# Minibinder mutants against RuvA

The target was the Holliday junction branch migration complex subunit RuvA from Planctomycetota.

Target sequence: MIVRMTGTVSEVHDDYTVIDHDGLGYEVLVCGYALGELNACLGREVTLHTLEYLEGSAAGGNMIPRLVGFLHAEDRAFFKKFITVKGMGVRKAIKALAEPIGGVAAAIEAGDARSLARLPGIGKRAAEQIIAELKGKVADFALGTVEIAEPVGTTEAWPAELRDALQVMIALGERRAEGQRWLERAVQLNPGSHTVEDWVRLAYRVRSSSEG

Starting binder: QERDEFSDEYFRELFERYSFRELRKELRQRLIRFAGEDPGAVKEIVRFFLLLIRFLKRKAKKKKKKQ

Structure prediction before any mutation:
């Protein structure tokens, strides 16, 4: 049973990626929420957490092994629970998870059938079934998959307050390069020592001025 | 109340009721809007994310040790 795969992301498609390793290209199915992060990894080495399954019908005599891949182990763990729901097949689950699993888990724990029914391929009846079977069982996944950005390059030498400010900006959803650029400008305009809170505020003031 | 609101239990309960993505989007928009107008509101948002990042780092370290 394949549970992990390391290789270069060579292709990203609507519902699968191709991972190159030692001259072999492996087709790995992926959920829609992961496509942006996978596209950012094109040409780079990644390690996917994988789930192997047989697709097809035993009655048809035609079973094809497939892999589903996840950049984060927590996402595979959630997916494994998600597909235990009656009527939830692997392909249906892949289609449904167009949004990050943290938001889906939160909707399940809140009993929010309306939000779940907005997921692709999920109607009201499926949403109610998901809640009935998973509520109380996915709370840990509701915290989201926020990646903690470690200092890289020139930012490794920054004072701790500036490094923390950049981490906050990335956690808020800013791109690293833009956050770094705004903080660098904020330092130029506001010399001296500032708190993390002030550095973030000053960086966003720079952002507002430059986007004017 | 503000200090105790950012405990590990606080974050667990908060994300049982709210999607992190939706909360982040709302808070980012408020931060951009108030960056030059309400430094106190900006500081509150930044403190929330600082404590969230620290919480997530502790959770990640526990997971690595367990594995």
């Amino acid at each position: 049973m394949i549970v992990r795969m390391t290789g270069t992301v060579s292709e990203v498609h609507d519902d699968y990626t191709v991972i190159d390793h030692d001259g072999l290209g492996y087709e790995v199915l992926v959920c829609g929420y992961a496509l942006g992060e996978l596209n950012a990894c094109l040409g780079r080495e990644v390690t996917l957490h994988t789930l192997e399954y047989l697709e097809g019908s035993a009655a048809g005599g035609n079973m094809i092994p497939r892999l589903v891949g996840f950049l984060h182990a927590e996402d595979r763990a959630f997916f494994k629970k998600f597909i235990t729901v009656k009527g939830m097949g692997v392909r249906k689950a892949i289609k449904a998870l167009a949004e990050p699993i943290g938001g889906v888990a939160a909707a399940i724990e809140a009993g929010d059938a309306r939000s779940l029914a907005r997921l692709p391929g999920i109607g009201k009846r499926a949403a109610e079934q998901i809640i009935a079977e998973l509520k109380g069982k996915v709370a840990d996944f509701a915290l989201g998959t926020v990646e903690i950005a470690e200092p890289v390059g020139t930012t490794e030498a920054w004072p701790a307050e500036l490094r923390d400010a950049l981490q906050v900006m990335i956690a808020l959803g800013e791109r690293r390069a833009e956050g770094q650029r705004w903080l660098e400008r904020a330092v130029q305009l506001n010399p001296g020592s500032h708190t993390v809170e002030d550095w973030v505020r000053l960086a966003y003031r720079v952002r507002s001025s430059s986007e004017g | 109340q503000e200090r105790d609101e950012f405990s590990d239990e606080y974050f667990r309960e908060l994300f049982e009721r709210y999607s992190f993505r939706e909360l982040r989007k709302e808070l980012r928009q408020r931060l951009i809007r108030f960056a030059g107008e309400d430094p106190g509101a900006v500081k509150e948002i930044v403190r929330f994310f600082l404590l969230l990042i620290r919480f997530l780092k502790r959770k990640a370290k526990k997971k690595k040790k367990k594995q």

All structures and binding outcomes here were computed, and only experiments could confirm them.

## L50R

L50R left predicted affinity about level with the parent, the starting binder. In helix 3, arginine kept leucine's packing against target V168 and V196 and added salt bridges to D164 and E197. The pose shifted and nearby packing was lost, perhaps cancelling that benefit.

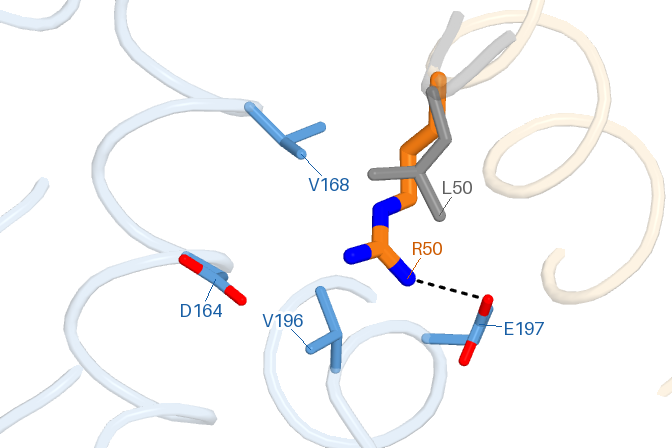
L50R beside target D164, V168, V196 and E197, with the old side chain gray, the new one orange and target residues blue. Throughout, dashed lines are the polar contacts of just the one model drawn; the discussion ignores those that don't recur across predictions.

## F20L and L27I

F20L with L27I greatly underperformed the parent in silico. Within helix 2, I27 packed more closely on target L172, but L20 lost phenylalanine's contact with target V146. Binder R28, L31 and V46 also shed packing as the pose moved. Neither replacement could be blamed individually.

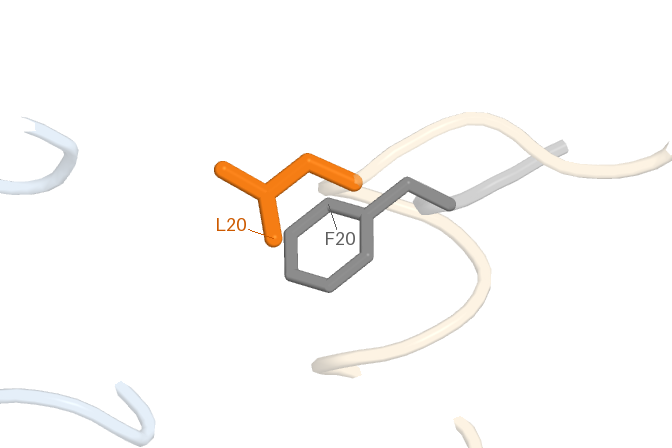
F20L, with no target residue near enough to draw.

## E13R

By the model, E13R was about as likely to bind as the parent. Neither charge at this helix 1 position made lasting target contact, although binder K57 lost its hydrogen bond to target Q167.

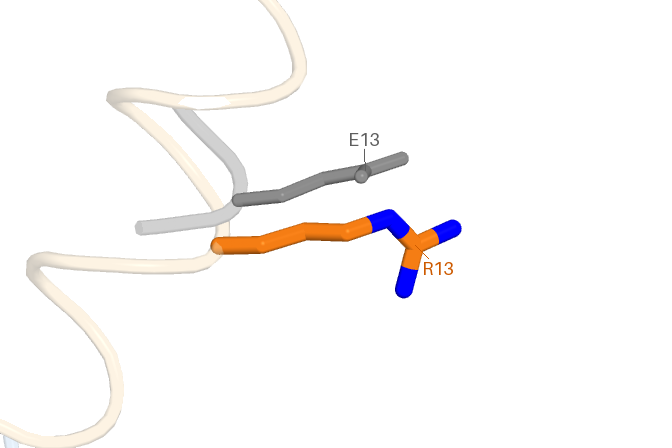
E13R, with no target residue within drawing range.

## V46M and R47H

Predicted affinity decreased with V46M and R47H, both in helix 3. Methionine retained valine's contacts with target V168, E197 and V200 but lost V196, while position 47 stayed off the target. The longer side chain may have fitted poorly, and the pose shifted.

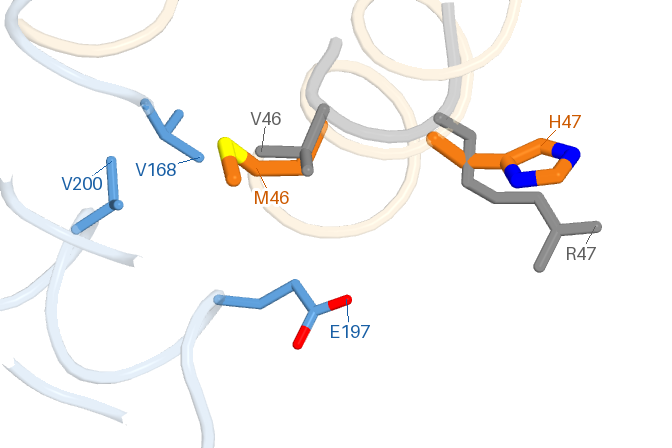
V46M and R47H with target V168, E197 and V200.

## A35Y and F55V

The A35Y/F55V mutant was inferior by the score. Alanine in helix 2 had touched target Y204; tyrosine also reached R205 and hydrogen-bonded to S208. However, V55 lost a glancing contact with target L143, and binder P39 left target R201. The added contacts evidently did not compensate.

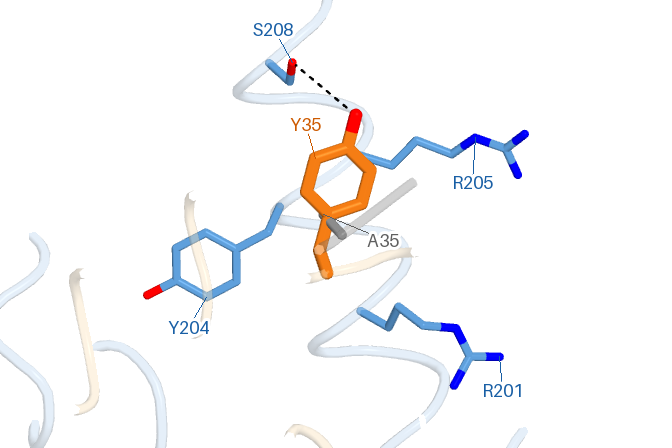
A35Y near target R201, Y204, R205 and S208.

## V46H and F55L

V46H with F55L was far less likely to bind, by the model, which found no reliable placement for it. Binder V46 had nestled among target V168, V196, E197 and V200, whereas F55 only grazed L143. A bulky, polar histidine in that largely nonpolar site was the likelier cause.

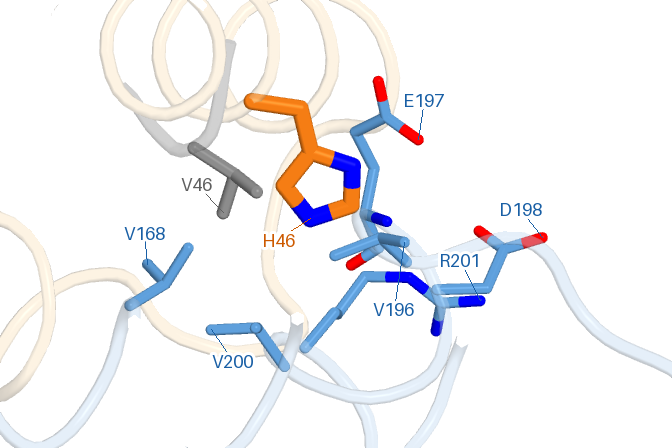
V46H overlaid on the parent's pose, among target V168, V196, E197 and V200.

## L31I and L50R

Together, L31I and L50R increased predicted affinity, and this mutant became the parent. In helix 2, I31 kept leucine's contact with target Y204 and exchanged V200 for L172. R50 again bridged to target D164 and E197. Since L50R alone had been neutral, the β-branched isoleucine appeared to make the difference, possibly in cooperation with arginine.

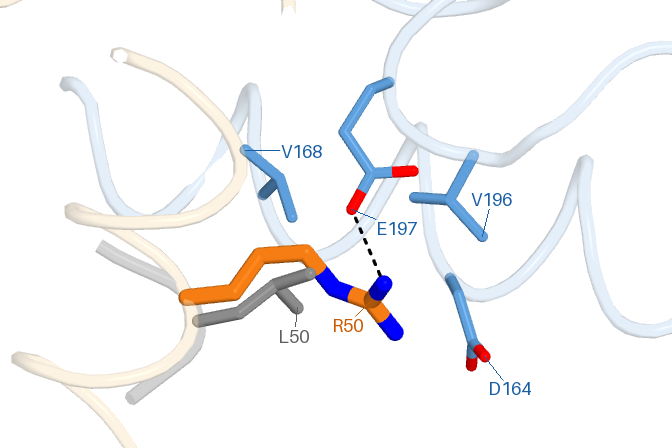
L50R with target D164, V168, V196 and E197.

## R24F

R24F was predicted to bind much worse than the new parent. The helix 2 arginine had lain against target L172, but phenylalanine only brushed A171 and L172 in an altered pose. A rigid ring apparently could not substitute for the long, flexible, charged chain.

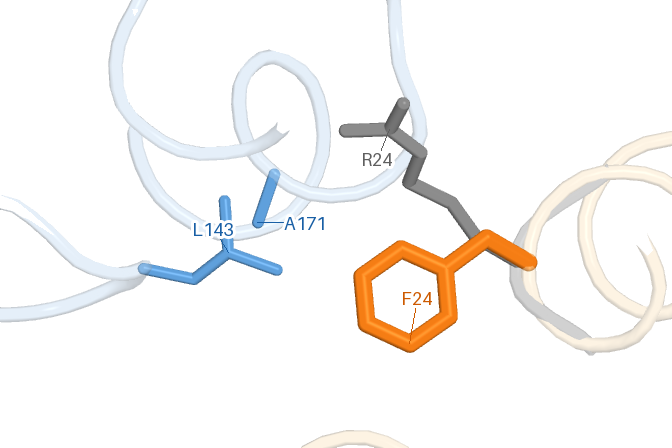
R24F near target L143 and A171.

## F20V and K66Y

F20V with K66Y underperformed in silico. Valine, like phenylalanine, packed on target L143, and position 66 near the binder's end remained unengaged. The pose moved, breaking the salt bridge from binder K43 to target D198. Reduced nonpolar surface at position 20 may also have mattered.

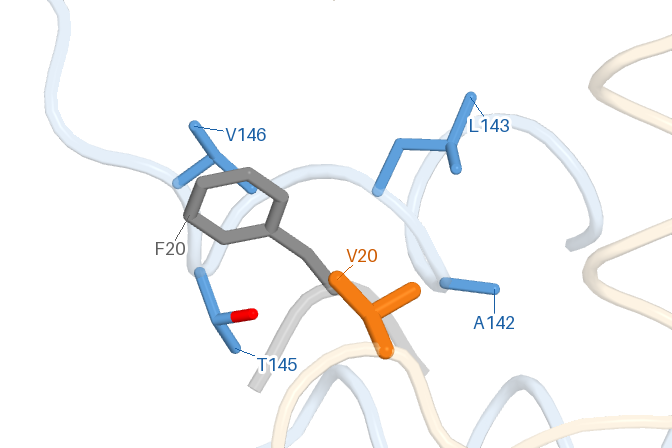
F20V beside target A142, L143, T145 and V146.

## F20H and K43A

The model rated F20H with K43A less likely to bind. H20 preserved the contact with target L143, but with a more polar ring. In helix 3, A43 still touched target E197 while giving up lysine's packing and salt bridge with D198. Either replacement could have been responsible.

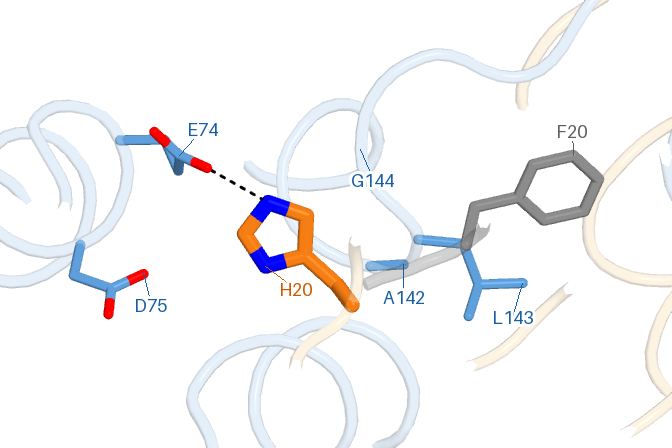
F20H with target E74, D75, A142, L143 and G144.

## R28K and K57R

R28K with K57R roughly matched the parent's predicted affinity. In helix 2, K28 reproduced arginine's packing on target L172, salt bridge to E174 and proximity to the like-charged R207. R57 in helix 3 settled closer to target I148. Both replacements conserved charge, which probably explained the tolerance.

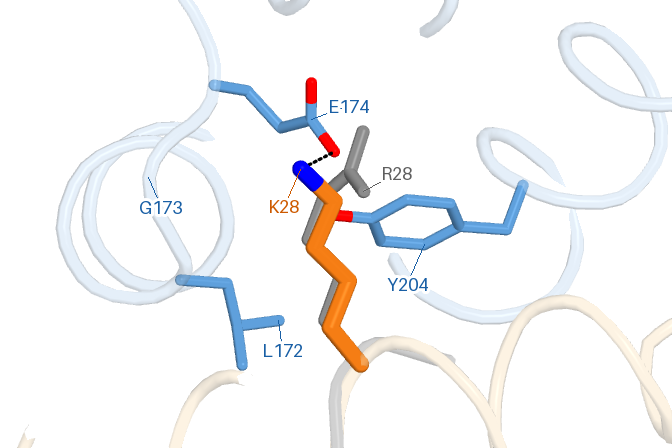
R28K near target L172, G173, E174 and Y204.

## V42A and I53L

The V42A/I53L mutant was superior by the score and became the parent. In helix 3, L53 packed on target A171, which isoleucine had barely reached, and A42 stayed against target R201. Binder A35 gained packing and a backbone hydrogen bond with R201, although K43 lost its salt bridge to target D198. The smaller alanine may have allowed a closer approach, but the two effects were not separated.

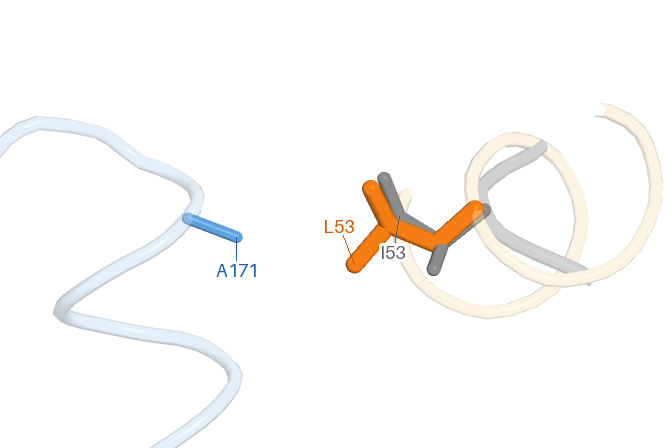
I53L beside target A171.

## K57R

K57R alone made no appreciable difference in silico. In this parent, neither lysine nor arginine at that helix 3 position held a target contact.

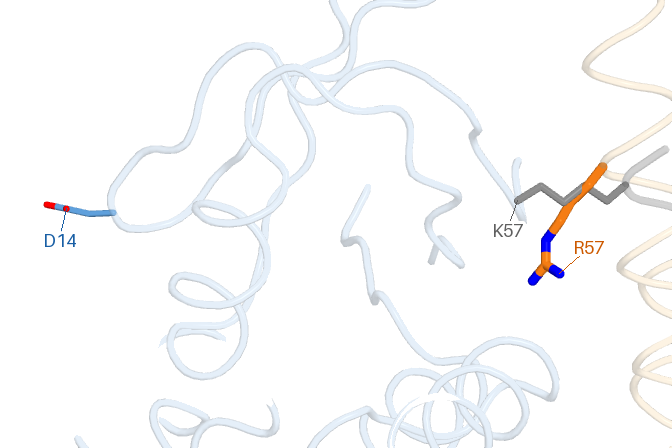
K57R with target D14.

## R21F and A42V

R21F with A42V was predicted to bind about as well as the parent. Position 21 in helix 2 had no stable target contact before or after. V42 still touched target R201, but binder A35 lost its hold on that residue. Meanwhile, binder I32 gained packing on target R207 and K43 regained its salt bridge to target D198, perhaps balancing the loss.

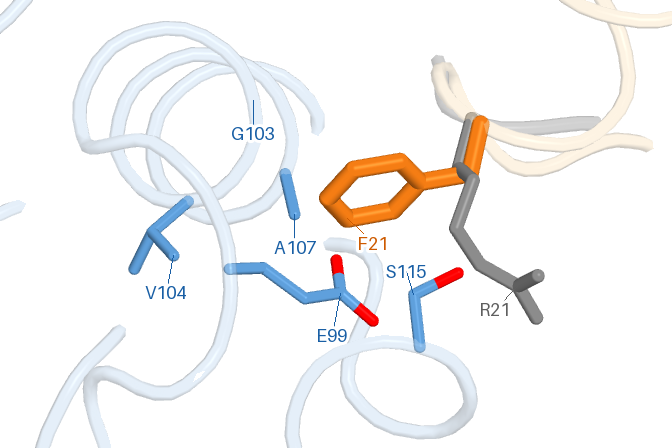
R21F near target E99, G103, V104, A107 and S115.

## R28N and K43G

Predicted affinity fell sharply with R28N and K43G. N28 traded the salt bridge with target E174 for hydrogen bonds to E174 and Y204. G43 scarcely reached target E197, where lysine had packed along E197, D198 and R201. Removing positive charges near acidic residues was plausibly costly, and glycine may also have destabilized helix 3.

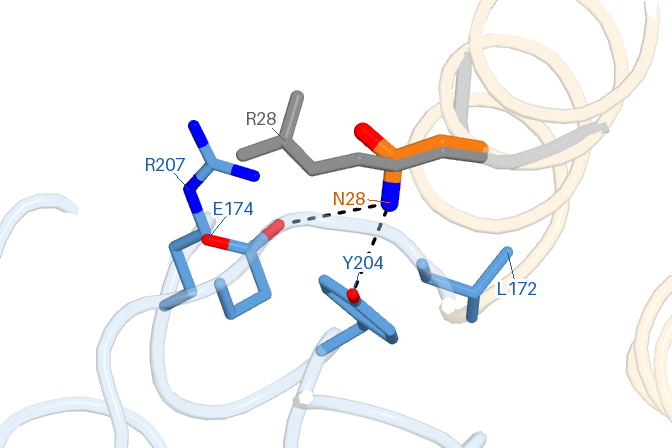
R28N with target L172, E174, Y204 and R207.

## F49W

F49W was on a par with the parent by the score. In helix 3, tryptophan kept phenylalanine's contacts with target A171 and L172 but lost V168. This nonpolar patch seemed to accept either ring.

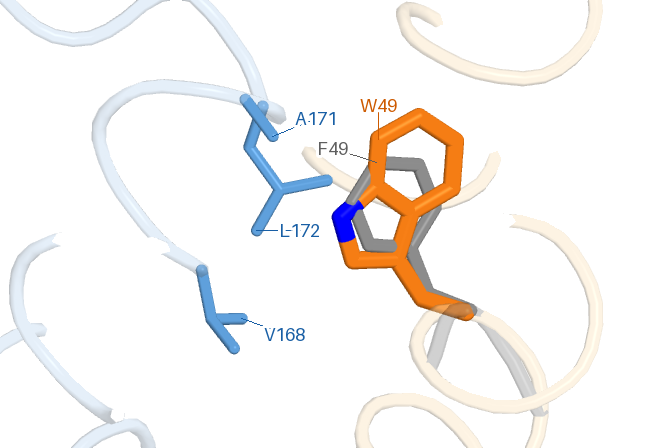
F49W against target V168, A171 and L172.

## A35Y

A35Y alone was far inferior by the score. Tyrosine kept the backbone hydrogen bond to target R201 and the contact with R205, and added a hydrogen bond to S208. It lost alanine's packing on target R201 and Y204 as the pose shifted, suggesting that its bulk prevented a snug fit.

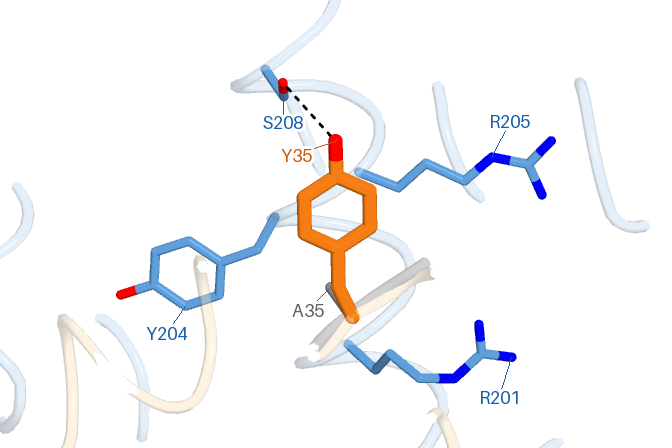
A35Y beside target R201, Y204, R205 and S208.

## R21F

R21F alone outperformed the parent in silico and was kept. Arginine had been unengaged, whereas phenylalanine lay on target G103, A107 and S115, small residues that leave room for a ring. In the shifted pose, binder F15 and F20 packed on target A110 and A106, respectively, and binder S19 hydrogen-bonded to target S115. The earlier pairing with A42V had shown no gain, so this benefit may have depended on A42.

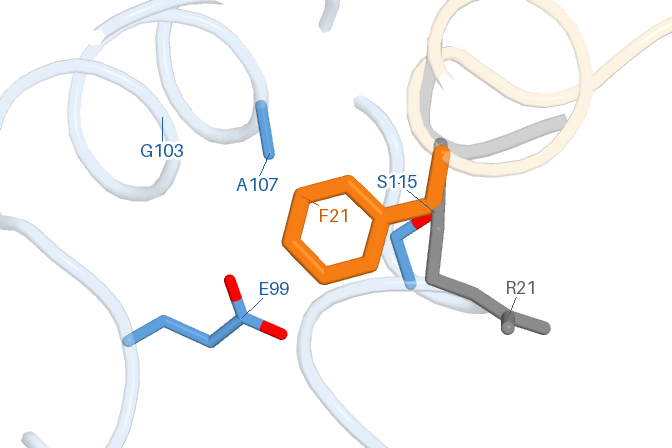
R21F with target E99, G103, A107 and S115.

## Final design and target preferences

The best design carried R21F, L31I, V42A, L50R and I53L. It was predicted to bind far better than the starting binder, with a confidently modelled interface.

Final binder: QERDEFSDEYFRELFERYSFFELRKELRQRIIRFAGEDPGAAKEIVRFFRLLLRFLKRKAKKKKKKQ

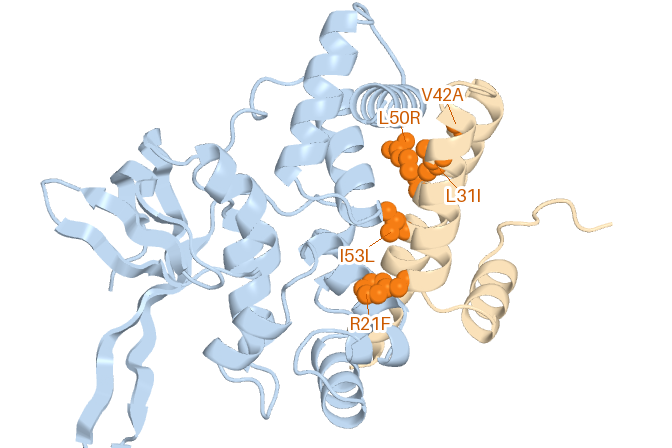
The final complex, with the target pale blue, the binder pale orange and side chains differing from the start as orange spheres.

The predictions favored nonpolar coverage of target V168, A171, L172, V200 and Y204, supplied by binder I31, V46, L53 and an aromatic residue at 49. Binder F20 and F21 covered the small residues around target A107. Beside target R201, the model preferred alanine at binder 35 and probably at 42.

Long, positive side chains suited the acidic surroundings: binder R24 near target E99, arginine or lysine at 28 by target E174, and K43 and R50 by target E197, although R50 brought no predicted gain alone.

The predictions argued most directly against phenylalanine at binder 24 and tyrosine at 35. On evidence from paired replacements only, they also disfavored replacing F20, enlarging V46, and removing the positive charges at 28 and 43.